Side-chain swaps in a nanobody designed against a bacterial dehydratase

The starting design was a nanobody modeled against a bacterial 4a-hydroxytetrahydrobiopterin dehydratase. All structures and binding effects here were predicted by computation, and none was measured. Residues are numbered sequentially along each chain.

Target: MTWQTTHNALEKNFTFENFAQAVAFVNHVAHIAETLNHHPDLFVHDYNHVRIRTTTHDQGGITQKDHDLADRIDRLSTDHRT

Starting nanobody: QVQLVESGGGSVQAGGSLRLSCAASGVTGPIGLMGWFRQAPGKQREFVAAITTRDGITYYADSVKGRFTITRDNAKNTMYLQMDSLKPEDTAVYYCNALVSRGEDELSLYWGQGTQVTVSS

A model of the two together, with the target as the first chain:
Amino acid sequence: MTWQTTHNALEKNFTFENFAQAVAFVNHVAHIAETLNHHPDLFVHDYNHVRIRTTTHDQGGITQKDHDLADRIDRLSTDHRT
Amino acid sequence: QVQLVESGGGSVQAGGSLRLSCAASGVTGPIGLMGWFRQAPGKQREFVAAITTRDGITYYADSVKGRFTITRDNAKNTMYLQMDSLKPEDTAVYYCNALVSRGEDELSLYWGQGTQVTVSS
């Protein structure tokens, strides 16, 4: 569950049981992004995979906004944090 | 077996209120988020509201902000949607869902069977 740094962005991949679940997850992430006023790239690919990529375009790279978004997304799935 | 059971749907006059419930059972991993989507005839399923389990942070579609309130009872794994000031445009089948962790980067999102909400003018 570690975000990777690629091309000045944070990137993470998630796997679901099917396409419908992946699409629903993307909708949830979209609304998290609206709340933070910071919007990632969201790719549903290979049927049941989601790739999320976040960067701060007007700063030319990764900022705290990207880390805040990544942390919020991780909170949706962590079972080891309580 | 994970099961999500919705209740509270029905028919109401415009301006009225309804309260939907969604109870989760059989969950073997942590639930990170519970939410509501709806689908009107001839339209795609759309997001309505969601609430996170740890922080209690709520998200709403613009079309329902100020009218709908989502809450959660963590002790019961139950989520509620209070729908006030209902409009005919809110007529839809409402589906609850829950995002459950199955492991690192492996998630499941379960759906309820849906409950009909009908708002008459």

The binder's CDR3 lay along a target strand, with Asp105 and Leu107 forming backbone hydrogen bonds to Thr15. Its Leu99 and Leu107 met the target's Phe25, while Leu33, Phe37, Phe47 and Asn97 surrounded the target's His28. CDR2 faced the target's Arg72 and Arg75. Each candidate was compared with the baseline, the leading design at that point.

The first candidate combined E104K, L107G and S108E, for which much weaker binding was computed. It could not be placed reliably. Glycine removed the side chain that had touched the target's Phe14, Phe16 and Phe25, and glutamate replaced a hydrogen-bond partner of the target's Glu17 with a like charge. Either could have hurt.

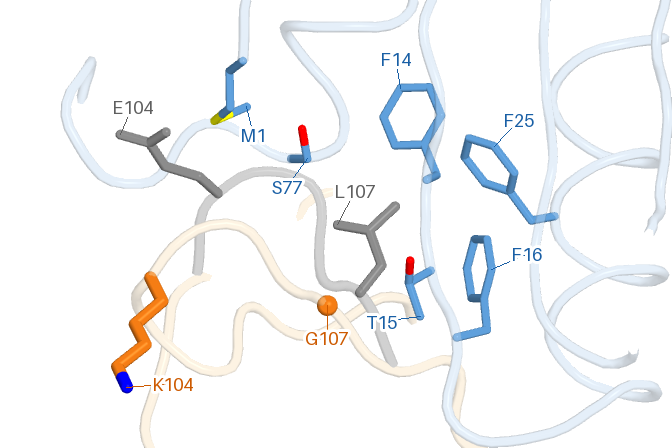
L107G and E104K overlaid on the earlier pose near target Met1, Phe14, Phe16 and Phe25, with old side chains gray, new ones orange and target residues blue. Each close-up shows one of several predicted models, with close polar atoms joined by dashes; the discussion ignores those that don't recur across predictions.

When E104Y and L107K were modeled, the complex was essentially unaffected. Tyr104 rested against the target's Met1. Lys107 lost Phe25 but kept Phe14, Phe16 and the backbone bond, adding a hydrogen bond to Ser77 and a salt bridge to Asp79. Its long hydrocarbon stem probably stood in for leucine. The baseline was retained.

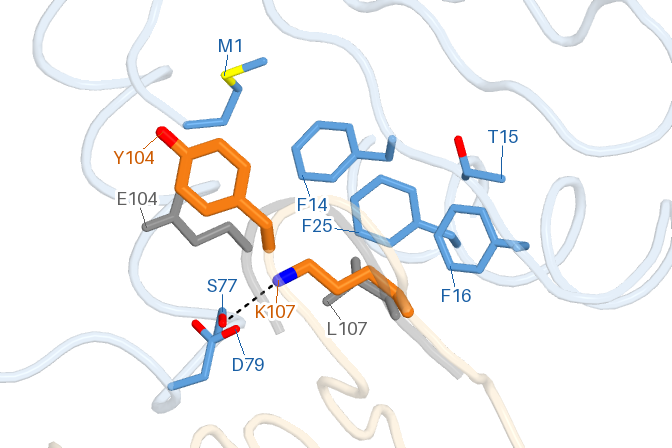
L107K and E104Y beside target Met1, Phe14, Phe16 and Asp79.

With L107I and L109N, the predicted association deteriorated sharply, leaving no dependable pose. Isoleucine branches next to the backbone and may have fitted poorly, while asparagine put a polar group where Leu109 had covered the target's Gln21 and Ala24.

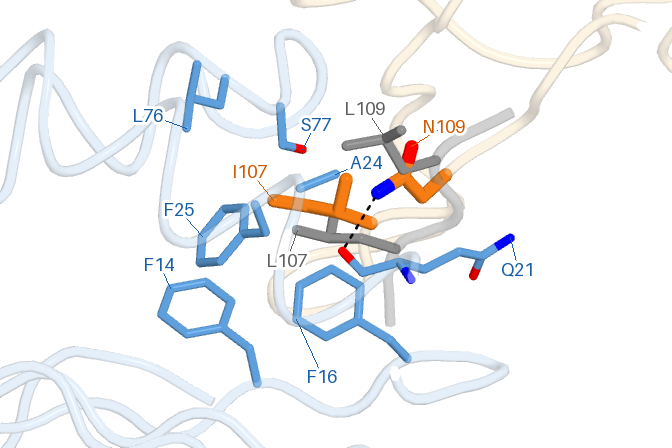
L107I and L109N near target Phe14, Phe16, Gln21 and Ala24.

The modeled interaction between the target and the L99M, L109R variant suffered badly, and its placement was uncertain. Leu99 had nestled against the target's Phe25 and Leu76. A more flexible chain there, or a charge at 109, may have disrupted this nonpolar patch.

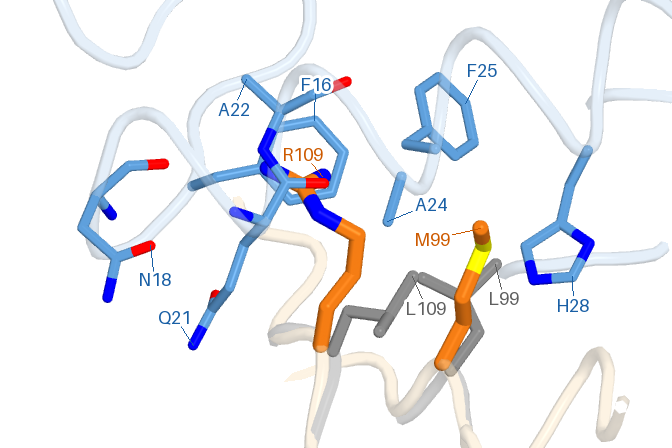
L109R and L99M overlaid on the earlier pose near target Gln21, Ala24 and Phe25.

The model suggested that T52V with R54E enhanced recognition of the target. Thr52 had only grazed the target's Leu76, whereas Val52 leaned against Arg75. Glu54 removed a positive charge beside Arg75 and touched Arg81, though it approached the like-charged Asp79. Neither swap could be credited alone, and both entered the baseline.

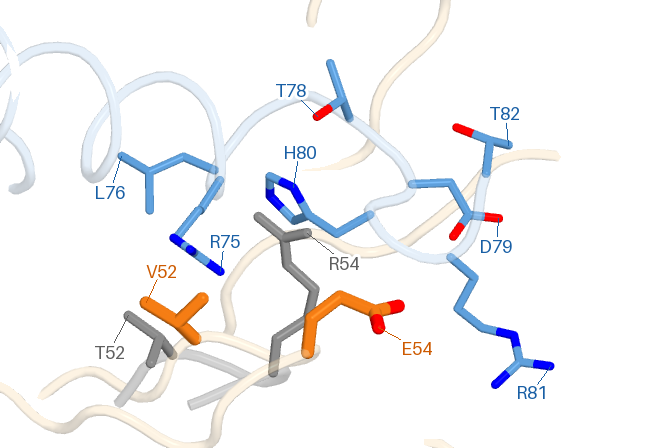
R54E and T52V near target Arg75, Leu76, Asp79 and Arg81.

For Y59F with E106D, far weaker binding was computed. Phenylalanine kept contact with the target's Ile32 and Thr35 and added His31, but lacked the hydroxyl that had bonded to Arg72. Position 106 still only brushed Thr15, and the binder's Glu104 drew away from Met1. The missing hydroxyl was a plausible, unproven cause.

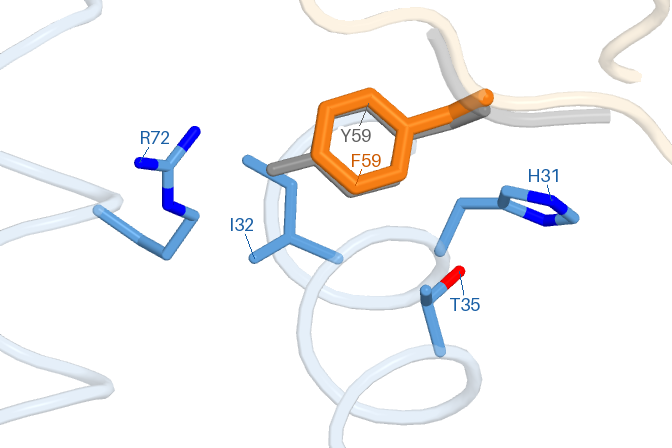
Y59F beside target His31, Ile32, Thr35 and Arg72.

When L99F and E104D were modeled, the complex was strongly destabilized and its arrangement unclear. A ring may have crowded the space beside the target's Phe25 and Leu76, and the shorter aspartate may have missed the bond Glu104 made to Met1's backbone.

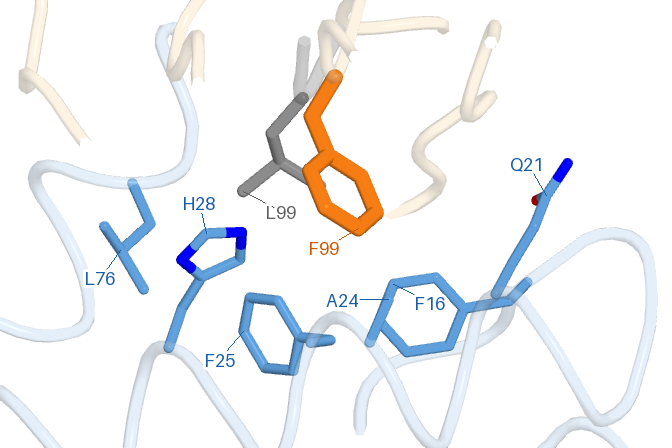
L99F near target Phe25, His28 and Leu76.

With A50Y and S108Y, the association seemed to deteriorate greatly, and the model found no trustworthy placement. Both swaps put bulky rings in place of small residues, one near the target's His28 and the other against Glu17, so crowding was a likely explanation.

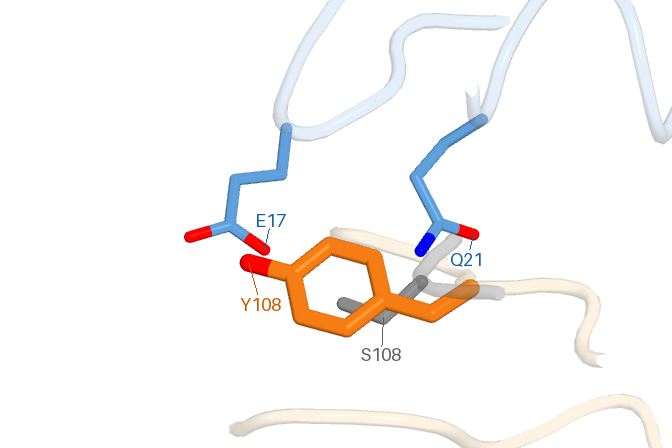
S108Y near target Glu17 and Gln21.

The predicted interaction of the I57V, E106R variant with the target benefited. The shorter Val57 largely withdrew from the target's Arg72, and Arg106, like the glutamate, only skimmed Thr15. Elsewhere, the binder's Asp105 gained Phe14 and Glu104 released Met1. These contacts did not clearly explain the gain. Both swaps joined the baseline.

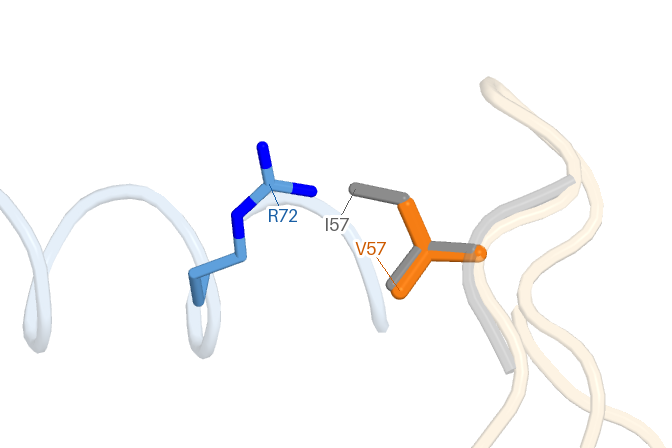
I57V beside target Arg72.

The model suggested that P30R with L109Y greatly hindered recognition. Arg30 formed a salt bridge with the target's Asp79 but approached Arg81. Tyr109 reached further than leucine, touching Phe16 and Phe25 and hydrogen bonding to His28. Meanwhile, the binder's Asn97 lost His28 and Leu99 lost Phe25, as though the ring had displaced them.

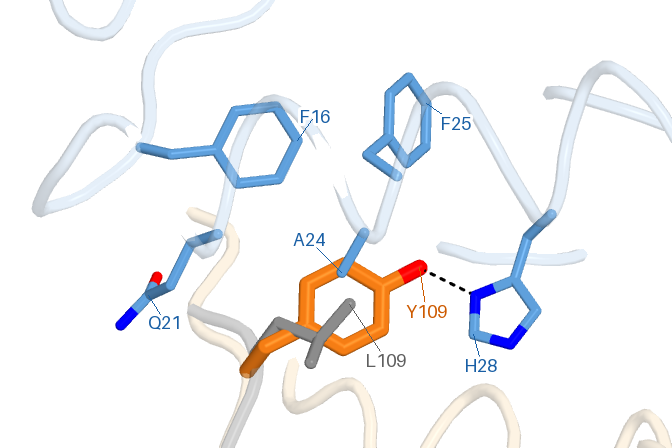
L109Y among target Phe16, Gln21, Ala24, Phe25 and His28.

For E54R with L109Y, computed binding was much weaker. In this baseline Glu54 had formed a salt bridge with the target's Arg75, which arginine exchanged for a like-charge pairing. Tyr109 again took His28 from the binder's Asn97, and Trp111 lost the target's Ala24.

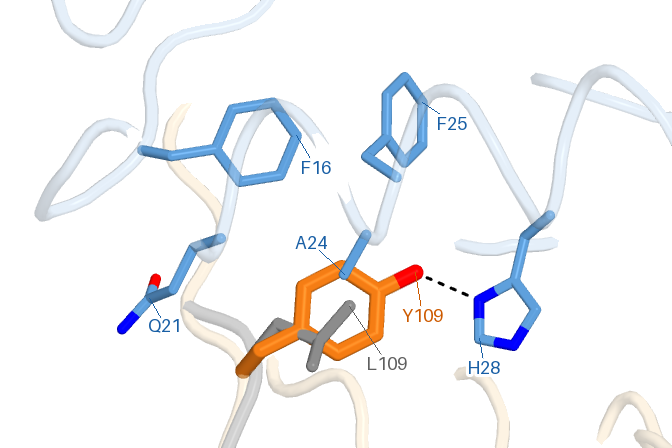
L109Y beside target Ala24, Phe25 and His28.

When P30R and E54R were modeled together, the complex was destabilized. The salt bridge to Arg75 disappeared, and position 30 shifted from the target's Asp79 to Thr78. Although the binder's Arg102 gained a salt bridge to Glu17, Asp105 lost its bridge to Lys12 and its contact with Phe14.

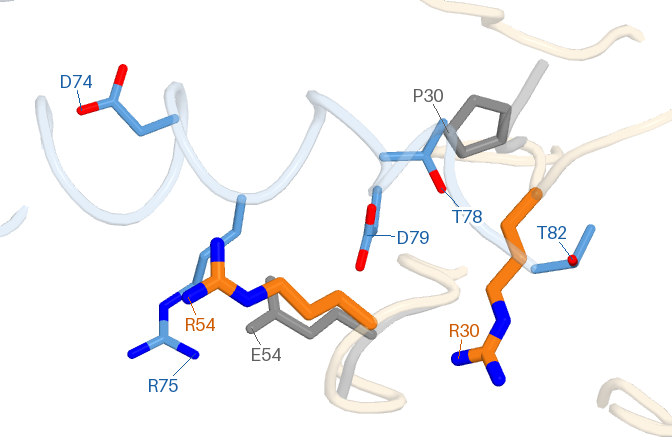
E54R and P30R near target Arg75, Thr78 and Asp79.

With P30R, E54R and L109Y, the predicted association deteriorated severely. This candidate differed from the preceding one only by Tyr109, which therefore accounted for the further decline. The binder's Asn97 again lost His28, and Leu99 lost Phe25. The ring's added contacts apparently came at its neighbors' expense.

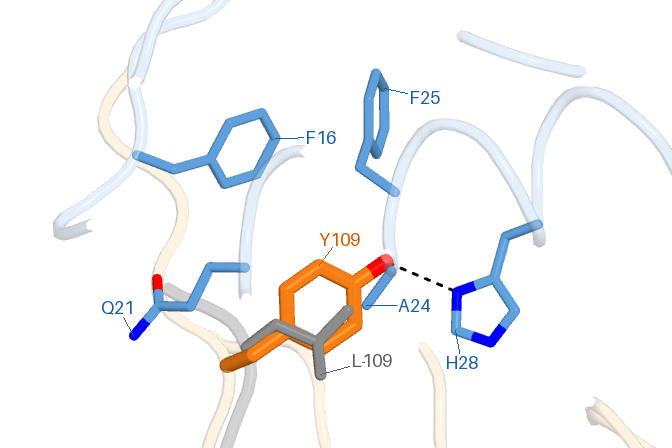
L109Y near target Phe16, Phe25 and His28.

The modeled interaction with the L99Y, S101Y variant suffered heavily, and no reliable pose emerged. Tyr99 may have overfilled the site beside Phe25, while Tyr101 replaced a small serine that had bonded to the backbone of the target's Ser77.

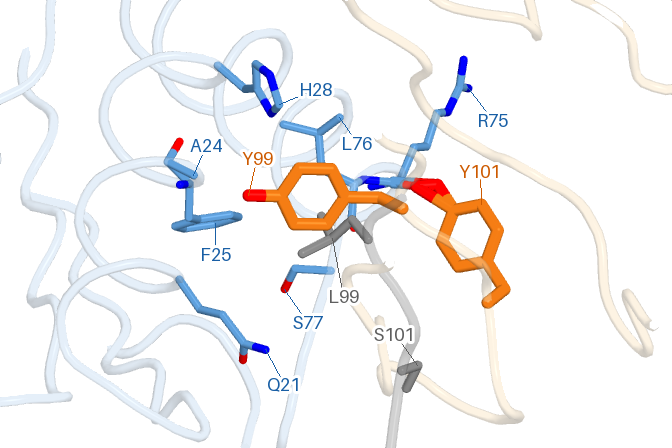
L99Y and S101Y near target Phe25, Leu76 and Ser77.

The model suggested that G29S, P30R and E54R together enhanced recognition. The two arginines alone had been unfavorable, so Ser29 made the difference in this setting. Yet Ser29 and Arg30 only grazed the target's Thr78, and Arg54 lay against Arg75 despite their shared charge. The binder's Ser101 gained hydrogen bonds to Ser77 and Thr78, suggesting an indirect effect, perhaps through a reshaped CDR1. All three swaps entered the baseline.

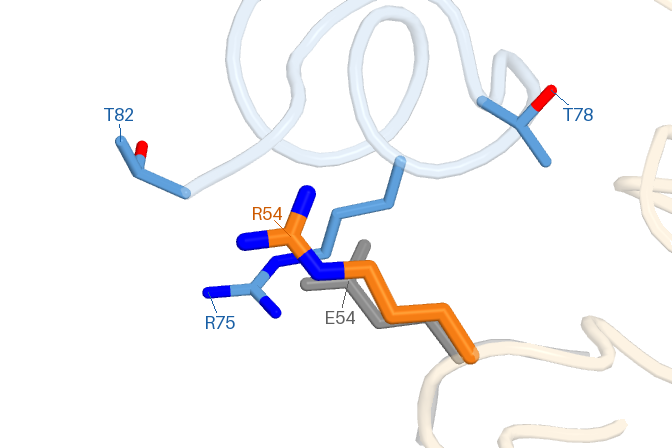
E54R near target Arg75, Thr78 and Thr82.

For G32Y, L33G and D105Y, far weaker binding was computed, with no credible placement. Tyr32 added bulk near the target's Arg75 and Leu76, Gly33 removed a side chain touching His28 and Leu76, and Tyr105 lacked the charge that had paired with Lys12. Their effects could not be separated.

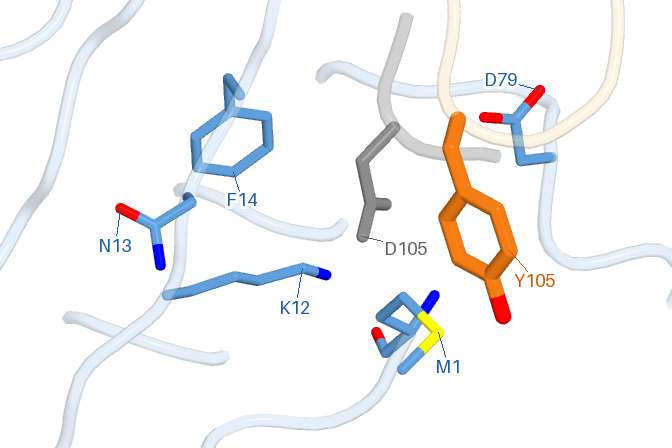
D105Y overlaid on the earlier pose near target Met1, Lys12 and Phe14.

When R54Y and D55S were modeled, the complex was greatly destabilized. Tyr54 turned toward the target's Thr78 and Arg81, and Val52 lost Arg75. Ser55 made no lasting contact, whereas aspartate had bridged to Arg72 and Arg75. Losing that charge was probably costly, though it was not tested alone.

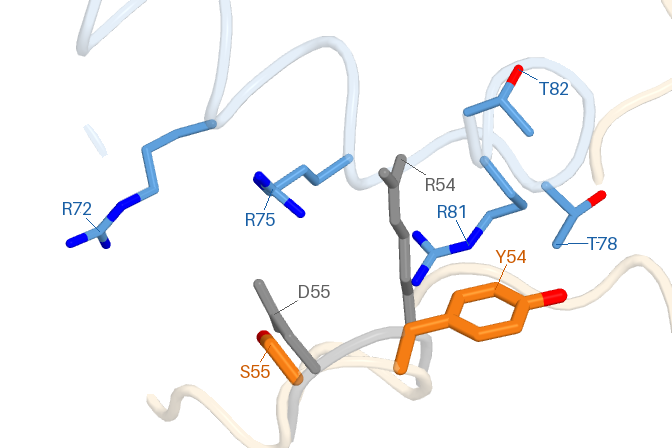
R54Y and D55S near target Arg72, Arg75, Thr78 and Arg81.

The best design carried G29S, P30R, T52V, I57V and E106R, with position 54 back at arginine. It had a confidently modeled interface and was predicted to bind far better than the start.

Final nanobody: QVQLVESGGGSVQAGGSLRLSCAASGVTSRIGLMGWFRQAPGKQREFVAAIVTRDGVTYYADSVKGRFTITRDNAKNTMYLQMDSLKPEDTAVYYCNALVSRGEDRLSLYWGQGTQVTVSS

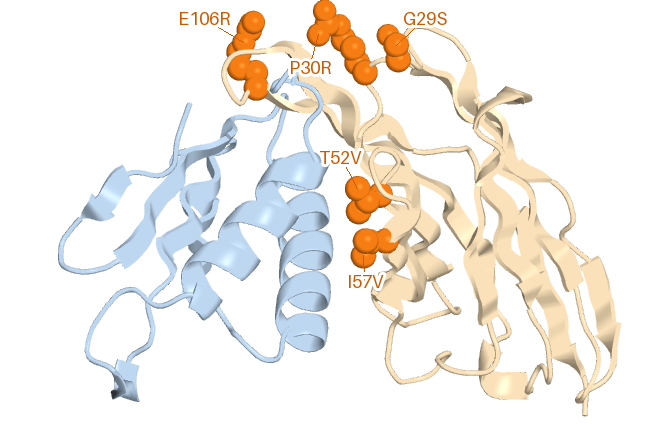
The final complex, with the target pale blue, the binder pale orange and side chains differing from the start as orange spheres.

The predictions favored keeping the core and adjusting its edges, although most evidence came from combined swaps. Binder leucines at 33, 99, 107 and 109 covered the target's nonpolar surface around Phe14, Phe16, Ala24, Phe25 and Leu76, with lysine also tolerated at 107 in one pairing. Phe37, Phe47 and Asn97 met the target's His28, Tyr59 covered Ile32 and Thr35, and the CDR3 backbone paired with Thr15. Acidic residues at 55 and 105 suited the target's Arg72, Arg75 and Lys12, while serines at 101 and 108 suited Ser77, Thr78 and Glu17. Position 54 accepted either charge, depending on context, and Arg30 was favored only alongside Ser29. The predictions argued against tyrosine at 109 and, less directly, against rings at 99 or in place of small interface residues, glycine in place of core leucines, and loss of the charge at 55.